Nanobody design against an unannotated Rhodococcus kroppenstedtii protein

Target sequence: MVEQSASGTFDLGVTERDGVVIVSVFGEVDLVTSHRLAATAIPAAVDAEAGLIIDATEVTFLSSSGLSVLLQAIGAVPAGARSAIVSTHPSVRRVITVSGLDTTIVTTPDVESALRAVRNPR

Starting nanobody (VHH) sequence: QVQLQESGGGLVQAGGSLRLSCAASGSNLDINTMDWDRQAPGKQRELVATIDSELNPAYADSVKGRFTISRDNAKNTVYLQMNSLKPEDTAVYYCNAFIKIGKFRYERYWGQGTQVTVSS

Predicted complex (target, then binder):
């Protein structure tokens, strides 16, 4: 088996915990990788009846096209379900802050906090 | 059992063309994206082109305008038409598909790779 390095700068995962859909994003989200992200995250969000978490912990760069895709995915979540974004990288948090996304969507420093935010009705 | 089978690689002179094909075997596959990645010797693997189930493509800047990705959903097959090839396009090209295998479970499947060599 040939040793596989992590796929260049970008990767995706989709899992769930207690029905909440978690889309994990790795590396750099630029124009071409945002298309791959959209093709995955938006359909997954459509089915996220218990909520959607976008785990951007390992994202190192987020373009405006990538941010637009995240917004589309969040908008696709079924009515009544909640969303959260996990981010830790300073450049990603700045994009979220400058765009104003943090005023409309819950942002958290870790997945456990995001799960509580998504599952805890008011 | 999902398997990806690539074909179409080979040796070509600079300025030439090649067409890669990759078919995903299996029944009732729910294929999200089909992609072509490449890896040149001593370099990291890079995404070259991707196409979603609605046939919307995207390309890395290094190949835009020269390469065309297409997909036949009925055959679960992806193609890469490579025109105006340059020596720097020399790499092993990998087909891969991101497939929904459960309500909330996706897996990426990779082909074995096909060598493309562009001579000057």
């Amino acid at each position: 088996m040939v040793e596989q390095s992590a796929s260049g700068t970008f990767d995706l995962g989709v899992t769930e915990r207690d029905g909440v859909v978690i889309v994990s994003v790795f590396g750099e989200v630029d124009l071409v990788t945002s298309h791959r992200l959209a093709a995955t995250a938006i359909p997954a969000a459509v089915d996220a009846e218990a909520g959607l978490i976008i785990d951007a912990t390992e994202v190192t760069f987020l373009s405006s096209s990538g941010l637009s895709v995240l917004l589309q995915a969040i908008g696709a979540v079924p009515a009544g379900a909640r969303s959260a974004i996990v981010s830790t990288h300073p450049s990603v948090r700045r994009v979220i802050t400058v765009s104003g996304l943090d005023t409309t969507i819950v942002t958290t420093p870790d997945v456990e906090s995001a799960l509580r935010a998504v599952r805890n009705p008011r | 059992q999902v398997q990806l089978q690539e074909s179409g690689g080979g040796l070509v002179q600079a300025g030439g063309s090649l067409r890669l094909s990759c078919a995903a075997s299996g029944s009732n596959l729910d294929i999200n994206t089909m992609d072509w990645d490449r890896q040149a010797p001593g370099k990291q693997r890079e995404l070259v082109a991707t196409i979603d189930s609605e046939l919307n493509p995207a390309y890395a800047d290094s190949v835009k305008g020269r390469f065309t990705i297409s997909r036949d959903n009925a055959k679960n097959t992806v193609y890469l038409q490579m025109n105006s090839l340059k020596p720097e396009d020399t790499a092993v090209y990998y087909c891969n598909a991101f497939i929904k295998i459960g309500k909330f479970r996706y897996e990426r499947y990779w082909g074995q790779g096909t060598q493309v060599t562009v001579s000057s």

The target is an unannotated protein from Rhodococcus kroppenstedtii, or possibly one domain of it. The site lies where a strand (D11 to E16) runs beside a helical stretch (L31 to D47). It offers hydrophobic residues such as L12, V14 and V32, the acidic D11, E16, D47 and E49, and the basic R36.

All structures and binding outcomes here are computed, and none comes from experiment. Residues are numbered sequentially along each chain, without an antibody numbering scheme. Each trial mutates the best design so far and is compared with it.

Trial 1. The D35→S variant, mutated in CDR1, is predicted to be a worse binder than the starting design. The mutation replaces a negative charge with a small neutral hydroxyl group. Neither design can be placed reliably on the target, so there are no contacts to explain the loss. The binder keeps D35.

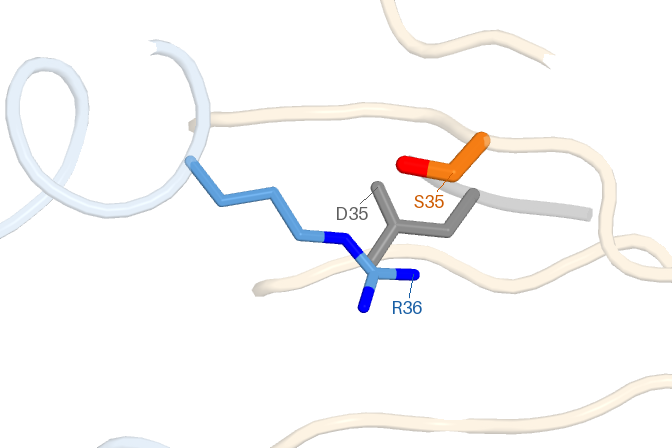
Binder mutation D35→S beside target R36, with the old side chain in gray, the new one in orange and the target in blue. Throughout, dashed lines are the polar contacts of just the one model drawn; a bond that most other predictions lack is treated as absent in the text.

Trial 2. The L55→G variant looks, in the prediction, like neither a better nor a worse binder than the starting design. Removing this hydrophobic CDR2 side chain leaves the binding mode uncertain, so the tie says little about the residue's surroundings. The mutation is not carried forward.

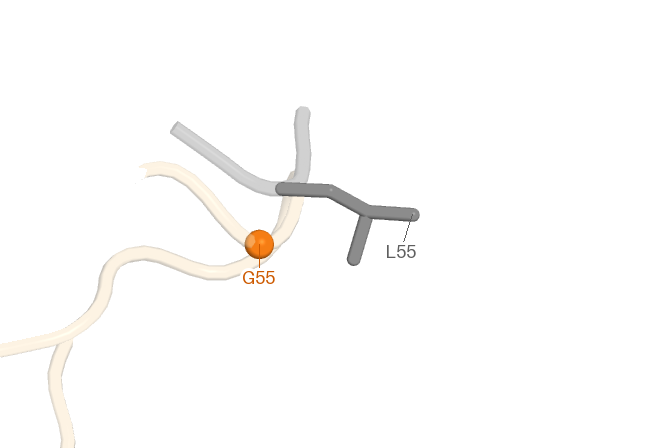
Binder mutation L55→G, with no target residue near enough to draw.

Trial 3. The Y106→L variant shows poorer predicted binding than the starting design. Leucine keeps hydrophobic bulk in CDR3 but gives up the aromatic ring and hydroxyl group. With no dependable model of either complex, the cost cannot be traced to a contact. Y106 stays.

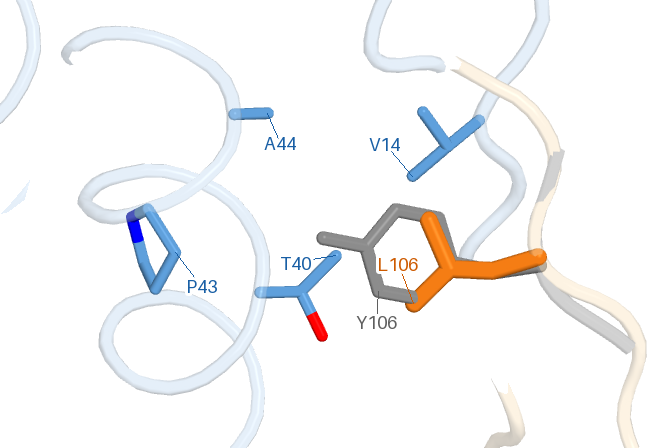
Binder mutation Y106→L with target V14, T40, P43 and A44.

Trial 4. Introducing Y59→L in CDR2 is expected to leave binding about where it is. The exchange that is costly at position 106 is tolerated here, although the binder still has no well-defined position on the target. The starting design remains the best design so far.

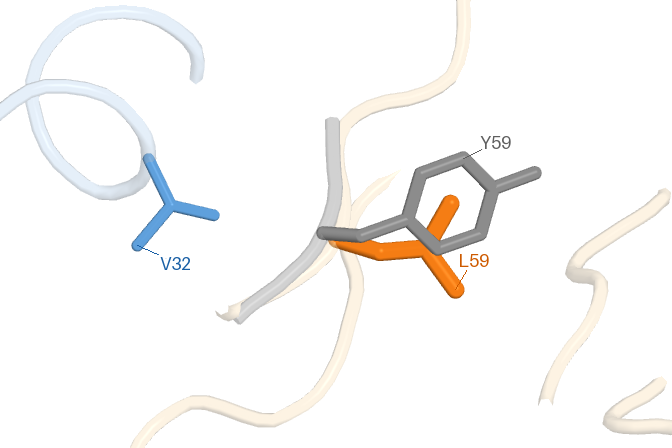
Binder mutation Y59→L beside target V32.

Trial 5. Modelling F104→H against the target places it above the starting design. The binder now takes up a well-defined position, with H104 in CDR3 lying against target E16, V21 and D47 and hydrogen bonding to E16 and the backbone of D47. Histidine keeps a flat ring for packing and adds nitrogens that can donate hydrogen bonds, which probably suits this acidic patch better than phenylalanine does. The variant becomes the best design so far.

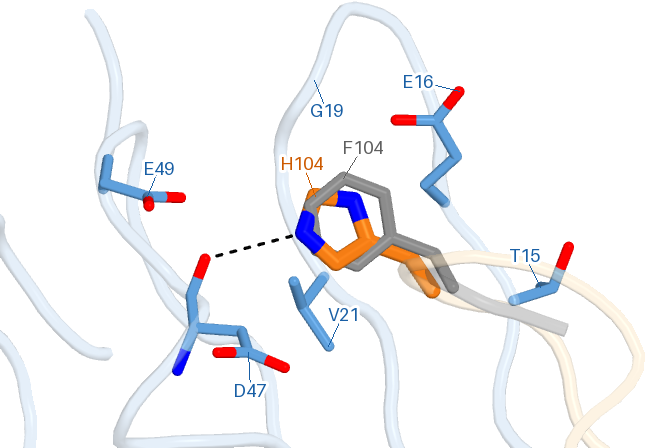
Binder mutation F104→H among target T15, E16, G19, V21, D47 and E49.

Trial 6. The D35→L variant is predicted to bind the target far worse than the best design so far. Binder D35 rests against target R36 and forms a salt bridge with it, whereas the leucine variant has no reliable binding mode. Serine and leucine differ in size and polarity, yet both lose ground, suggesting that the negative charge is what matters. D35 is retained.

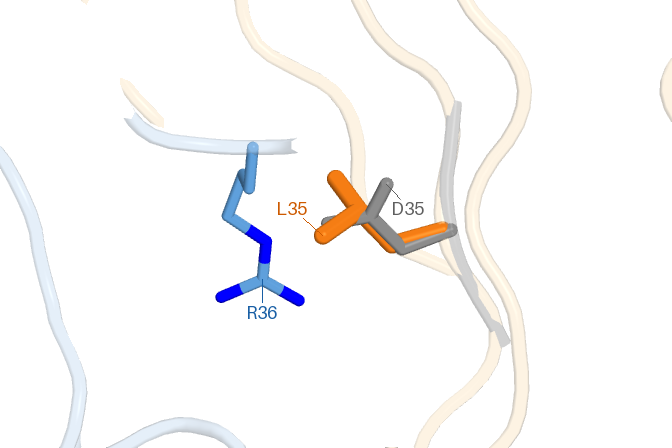
Binder mutation D35→L beside target R36, with the variant superimposed on the earlier design's pose.

Trial 7. The F98→W variant is computed to be a far worse binder than the best design so far. F98, in CDR3, sits against target L12, V14 and T40, spanning strand and helix. With tryptophan, the model no longer settles on a complex, perhaps because the larger ring system does not fit this spot. The mutation is dropped.

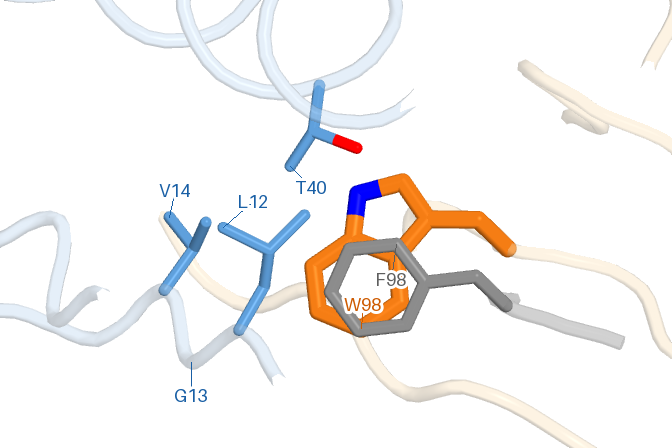
Binder mutation F98→W with target L12, G13, V14 and T40.

Trial 8. The Y106→R variant looks, by computation, like a far worse binder than the best design so far. Binder Y106 lies against target V14, and their backbones share a hydrogen bond. Arginine could in principle keep that bond, but the binding mode becomes uncertain. A flexible, charged side chain is probably a poor substitute for a ring beside valine, and Y106 is kept.

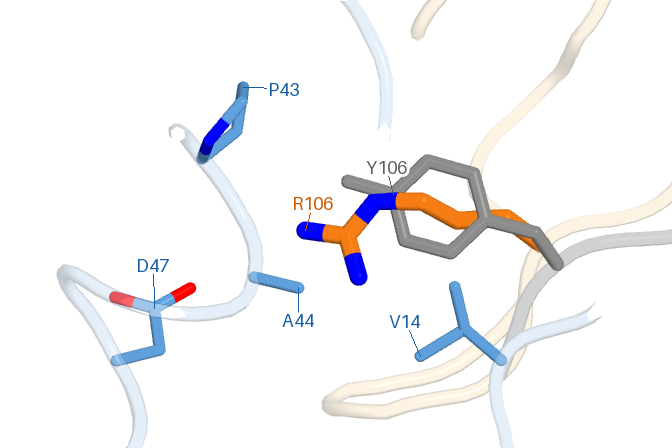
Binder mutation Y106→R with target V14, P43, A44 and D47.

Trial 9. The H104→I variant shows poorer modelled binding and cannot be placed with confidence. Isoleucine offers hydrophobic surface, but its side chain cannot reproduce the hydrogen bonds from H104 to target E16 and the D47 backbone. Together with the original phenylalanine, it suggests that nonpolar bulk is not enough here. H104 stays.

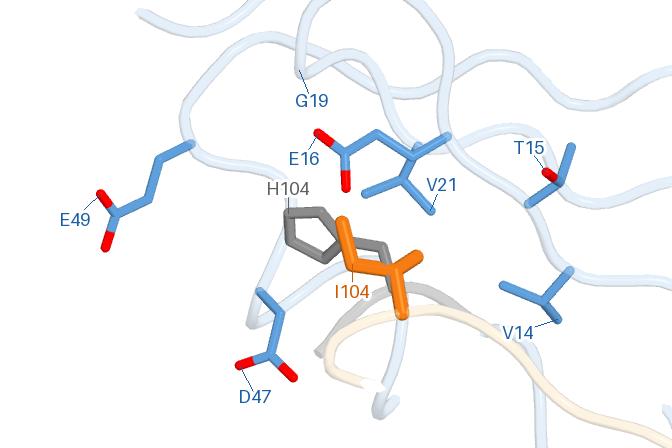
Binder mutation H104→I among target V14, T15, E16, G19, V21, D47 and E49.

Trial 10. Introducing Y59→F is predicted to leave binding intact. Either ring only grazes target V32, and a new contact between binder R45 and target V2 brings no clear benefit. A position at the edge of the interface would explain why both leucine and phenylalanine are tolerated. The best design so far keeps Y59.

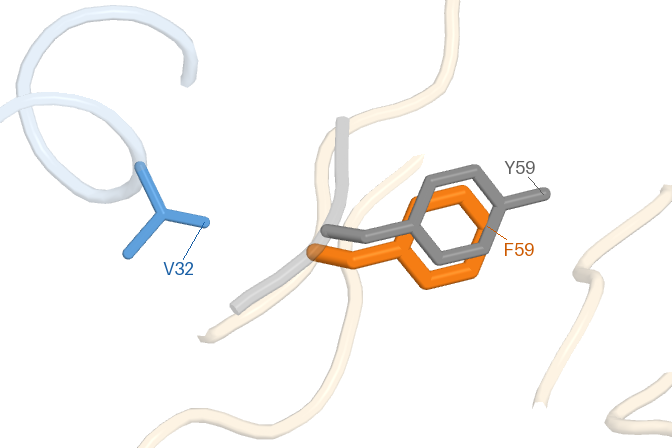
Binder mutation Y59→F beside target V32.

Trial 11. The prediction for F98→L places it far below the best design so far. Where phenylalanine covers target L12, V14 and T40, leucine yields no dependable complex. A larger and a smaller hydrophobic residue have now both fared badly, so the spot appears to need the size and flat shape of a phenyl ring. F98 is retained.

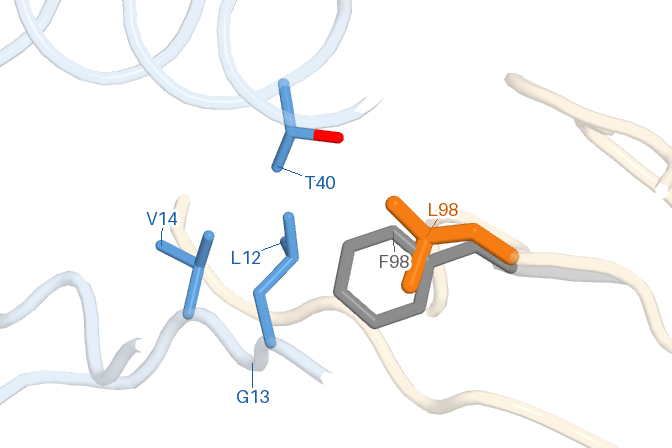
Binder mutation F98→L with target L12, G13, V14 and T40.

Trial 12. The A58→L variant is expected to bind the target far worse. A58, in CDR2, sits against target H35, and with leucine the binder loses its defined position. Since alanine already reaches the helix, a longer, branched side chain probably crowds it. The mutation is discarded.

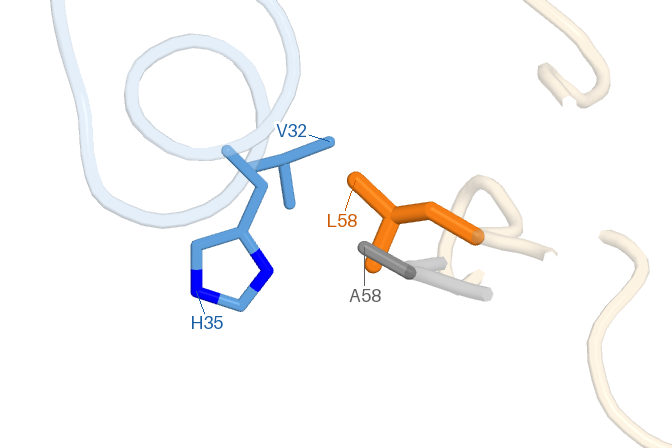
Binder mutation A58→L with target V32 and H35.

Trial 13. The G102→A variant is predicted to be a better binder than the best design so far. Neither residue at this CDR3 position makes a consistent target contact. Elsewhere, target R36 gains packing from binder T50, while losing its salt bridge with binder D37 and its packing with binder R108. These shifts do not clearly explain the gain, though alanine may help by restricting the loop's flexibility. G102→A is carried forward with F104→H.

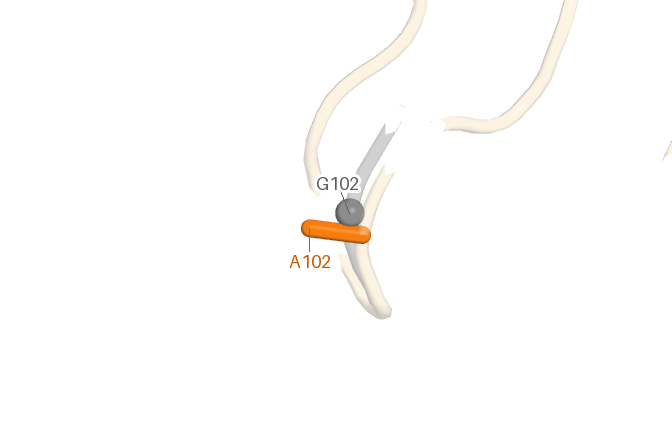
Binder mutation G102→A, with no target residue near enough to draw.

Trial 14. The Y106→L variant, now made alongside H104 and A102, looks in the model like a far worse binder than the best design so far. Leucine preserves the backbone hydrogen bond and packing with target V14, but loses the contact that tyrosine makes with target T40. The salt bridge from binder D37 to target R36 returns without making up the loss. The ring's reach from strand to helix seems important, and Y106 stays.

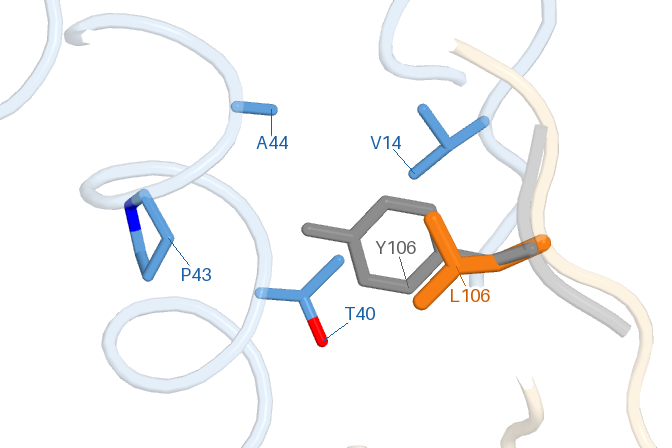
Binder mutation Y106→L with target V14, T40, P43 and A44.

Trial 15. The R108→K variant shows far better predicted binding. Both CDR3 residues form a salt bridge with target D11 and lie near the like charge of target R36, so their own contacts do not explain the difference. Elsewhere, binder T33 gains a hydrogen bond and packing with target R36, and binder Q44 gains a hydrogen bond to the backbone of target S7. The slimmer lysine may let the interface settle around R36. The mutation joins the best design so far.

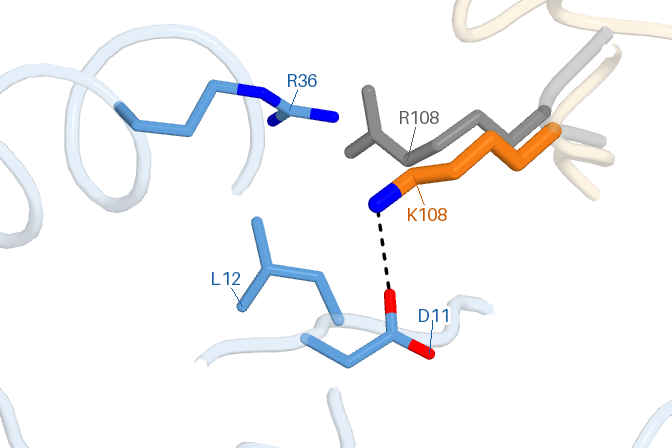
Binder mutation R108→K with target D11, L12 and R36.

Trial 16. Introducing H104→F, which restores the starting residue, is predicted to lower binding sharply. Phenylalanine cannot supply histidine's hydrogen bonds to target E16 and the D47 backbone, and the binding mode is again unresolved. Even with A102 and K108 present, the interface appears to depend on this polar ring. H104 is kept.

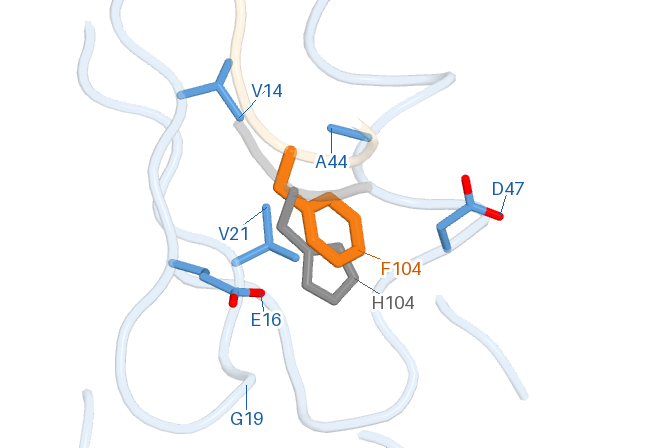
Binder mutation H104→F among target V14, E16, G19, V21, A44 and D47.

Trial 17. Modelling N32→Q places it below the best design so far. N32, in CDR1, hydrogen bonds to target T40 and the backbone of A39, whereas glutamine only brushes target P43. The amide group is the same, so the extra methylene probably carries it past its partners. Binder K108 is no longer close to the like charge of target R36, but any relief is insufficient. N32 stays.

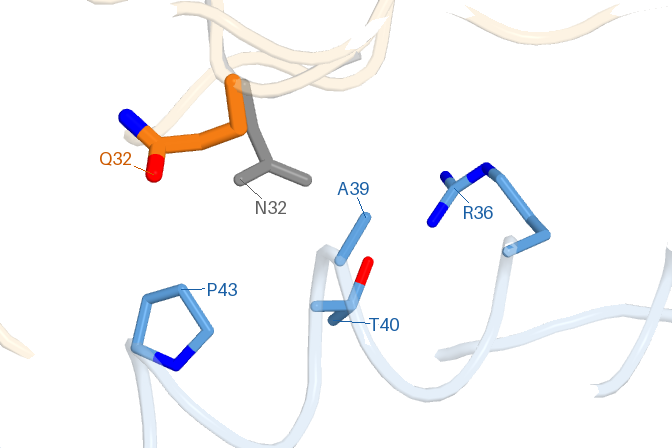
Binder mutation N32→Q with target R36, A39, T40 and P43.

Trial 18. The Y106→L variant, this time with K108 present, is computed to bind the target far worse. Leucine again holds on to target V14 and loses T40. Target D47 also loses its packing with binder K103 and its backbone hydrogen bond with binder H104, suggesting that tyrosine helps position the neighbouring part of CDR3. The mutation is not kept.

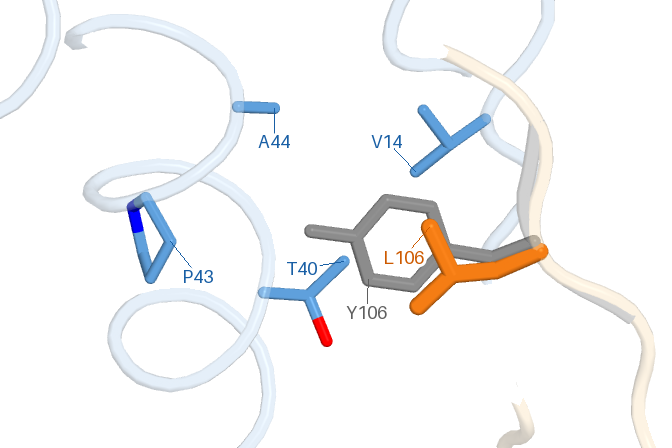
Binder mutation Y106→L beside target V14, T40, P43 and A44.

The best design overall comes from trial 15 and carries G102→A, F104→H and R108→K. It is predicted to bind far better than the starting design, with a confidently modelled interface.

Final sequence: QVQLQESGGGLVQAGGSLRLSCAASGSNLDINTMDWDRQAPGKQRELVATIDSELNPAYADSVKGRFTISRDNAKNTVYLQMNSLKPEDTAVYYCNAFIKIAKHRYEKYWGQGTQVTVSS

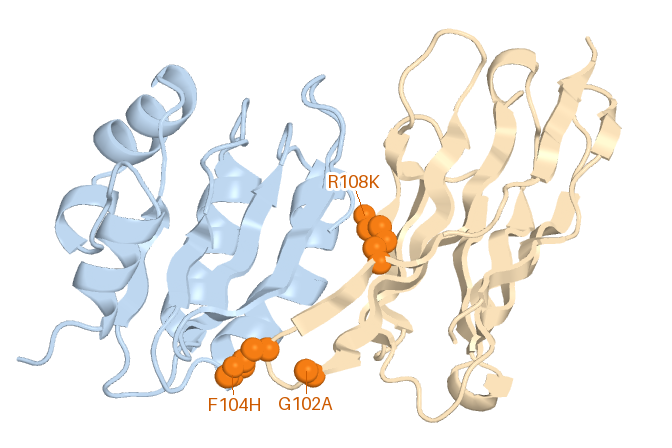
The whole final complex, with the target in pale blue, the binder in pale orange and the side chains that differ from the start as orange spheres.

The predictions favor a binder whose CDR3 runs along the target's strand and reaches across to the helix. Binder F98 covers target L12, G13, V14, R36 and T40, while binder Y106 pairs with the backbone of target V14 and extends its ring to T40. At the acidic end of the site, they favor a hydrogen-bonding ring, H104, against target E16 and D47. Nearby, binder K100 and K103 form salt bridges with target D47 and E49 respectively, though no trial tests them. Alanine is preferred to glycine at binder position 102, possibly for loop shape.

Along the helix, the predictions favor a negative charge at binder position 35 facing target R36, a short amide at position 32 for target A39 and T40, and a small side chain at position 58 against target H35. Lysine is preferred to arginine at position 108, opposite target D11. Binder positions 55 and 59 tolerate the mutations tried. The changes to avoid are removing the charge at 35, lengthening 32 or 58, making 104 nonpolar, resizing the ring at 98 and giving up the aromatic side chain at 106.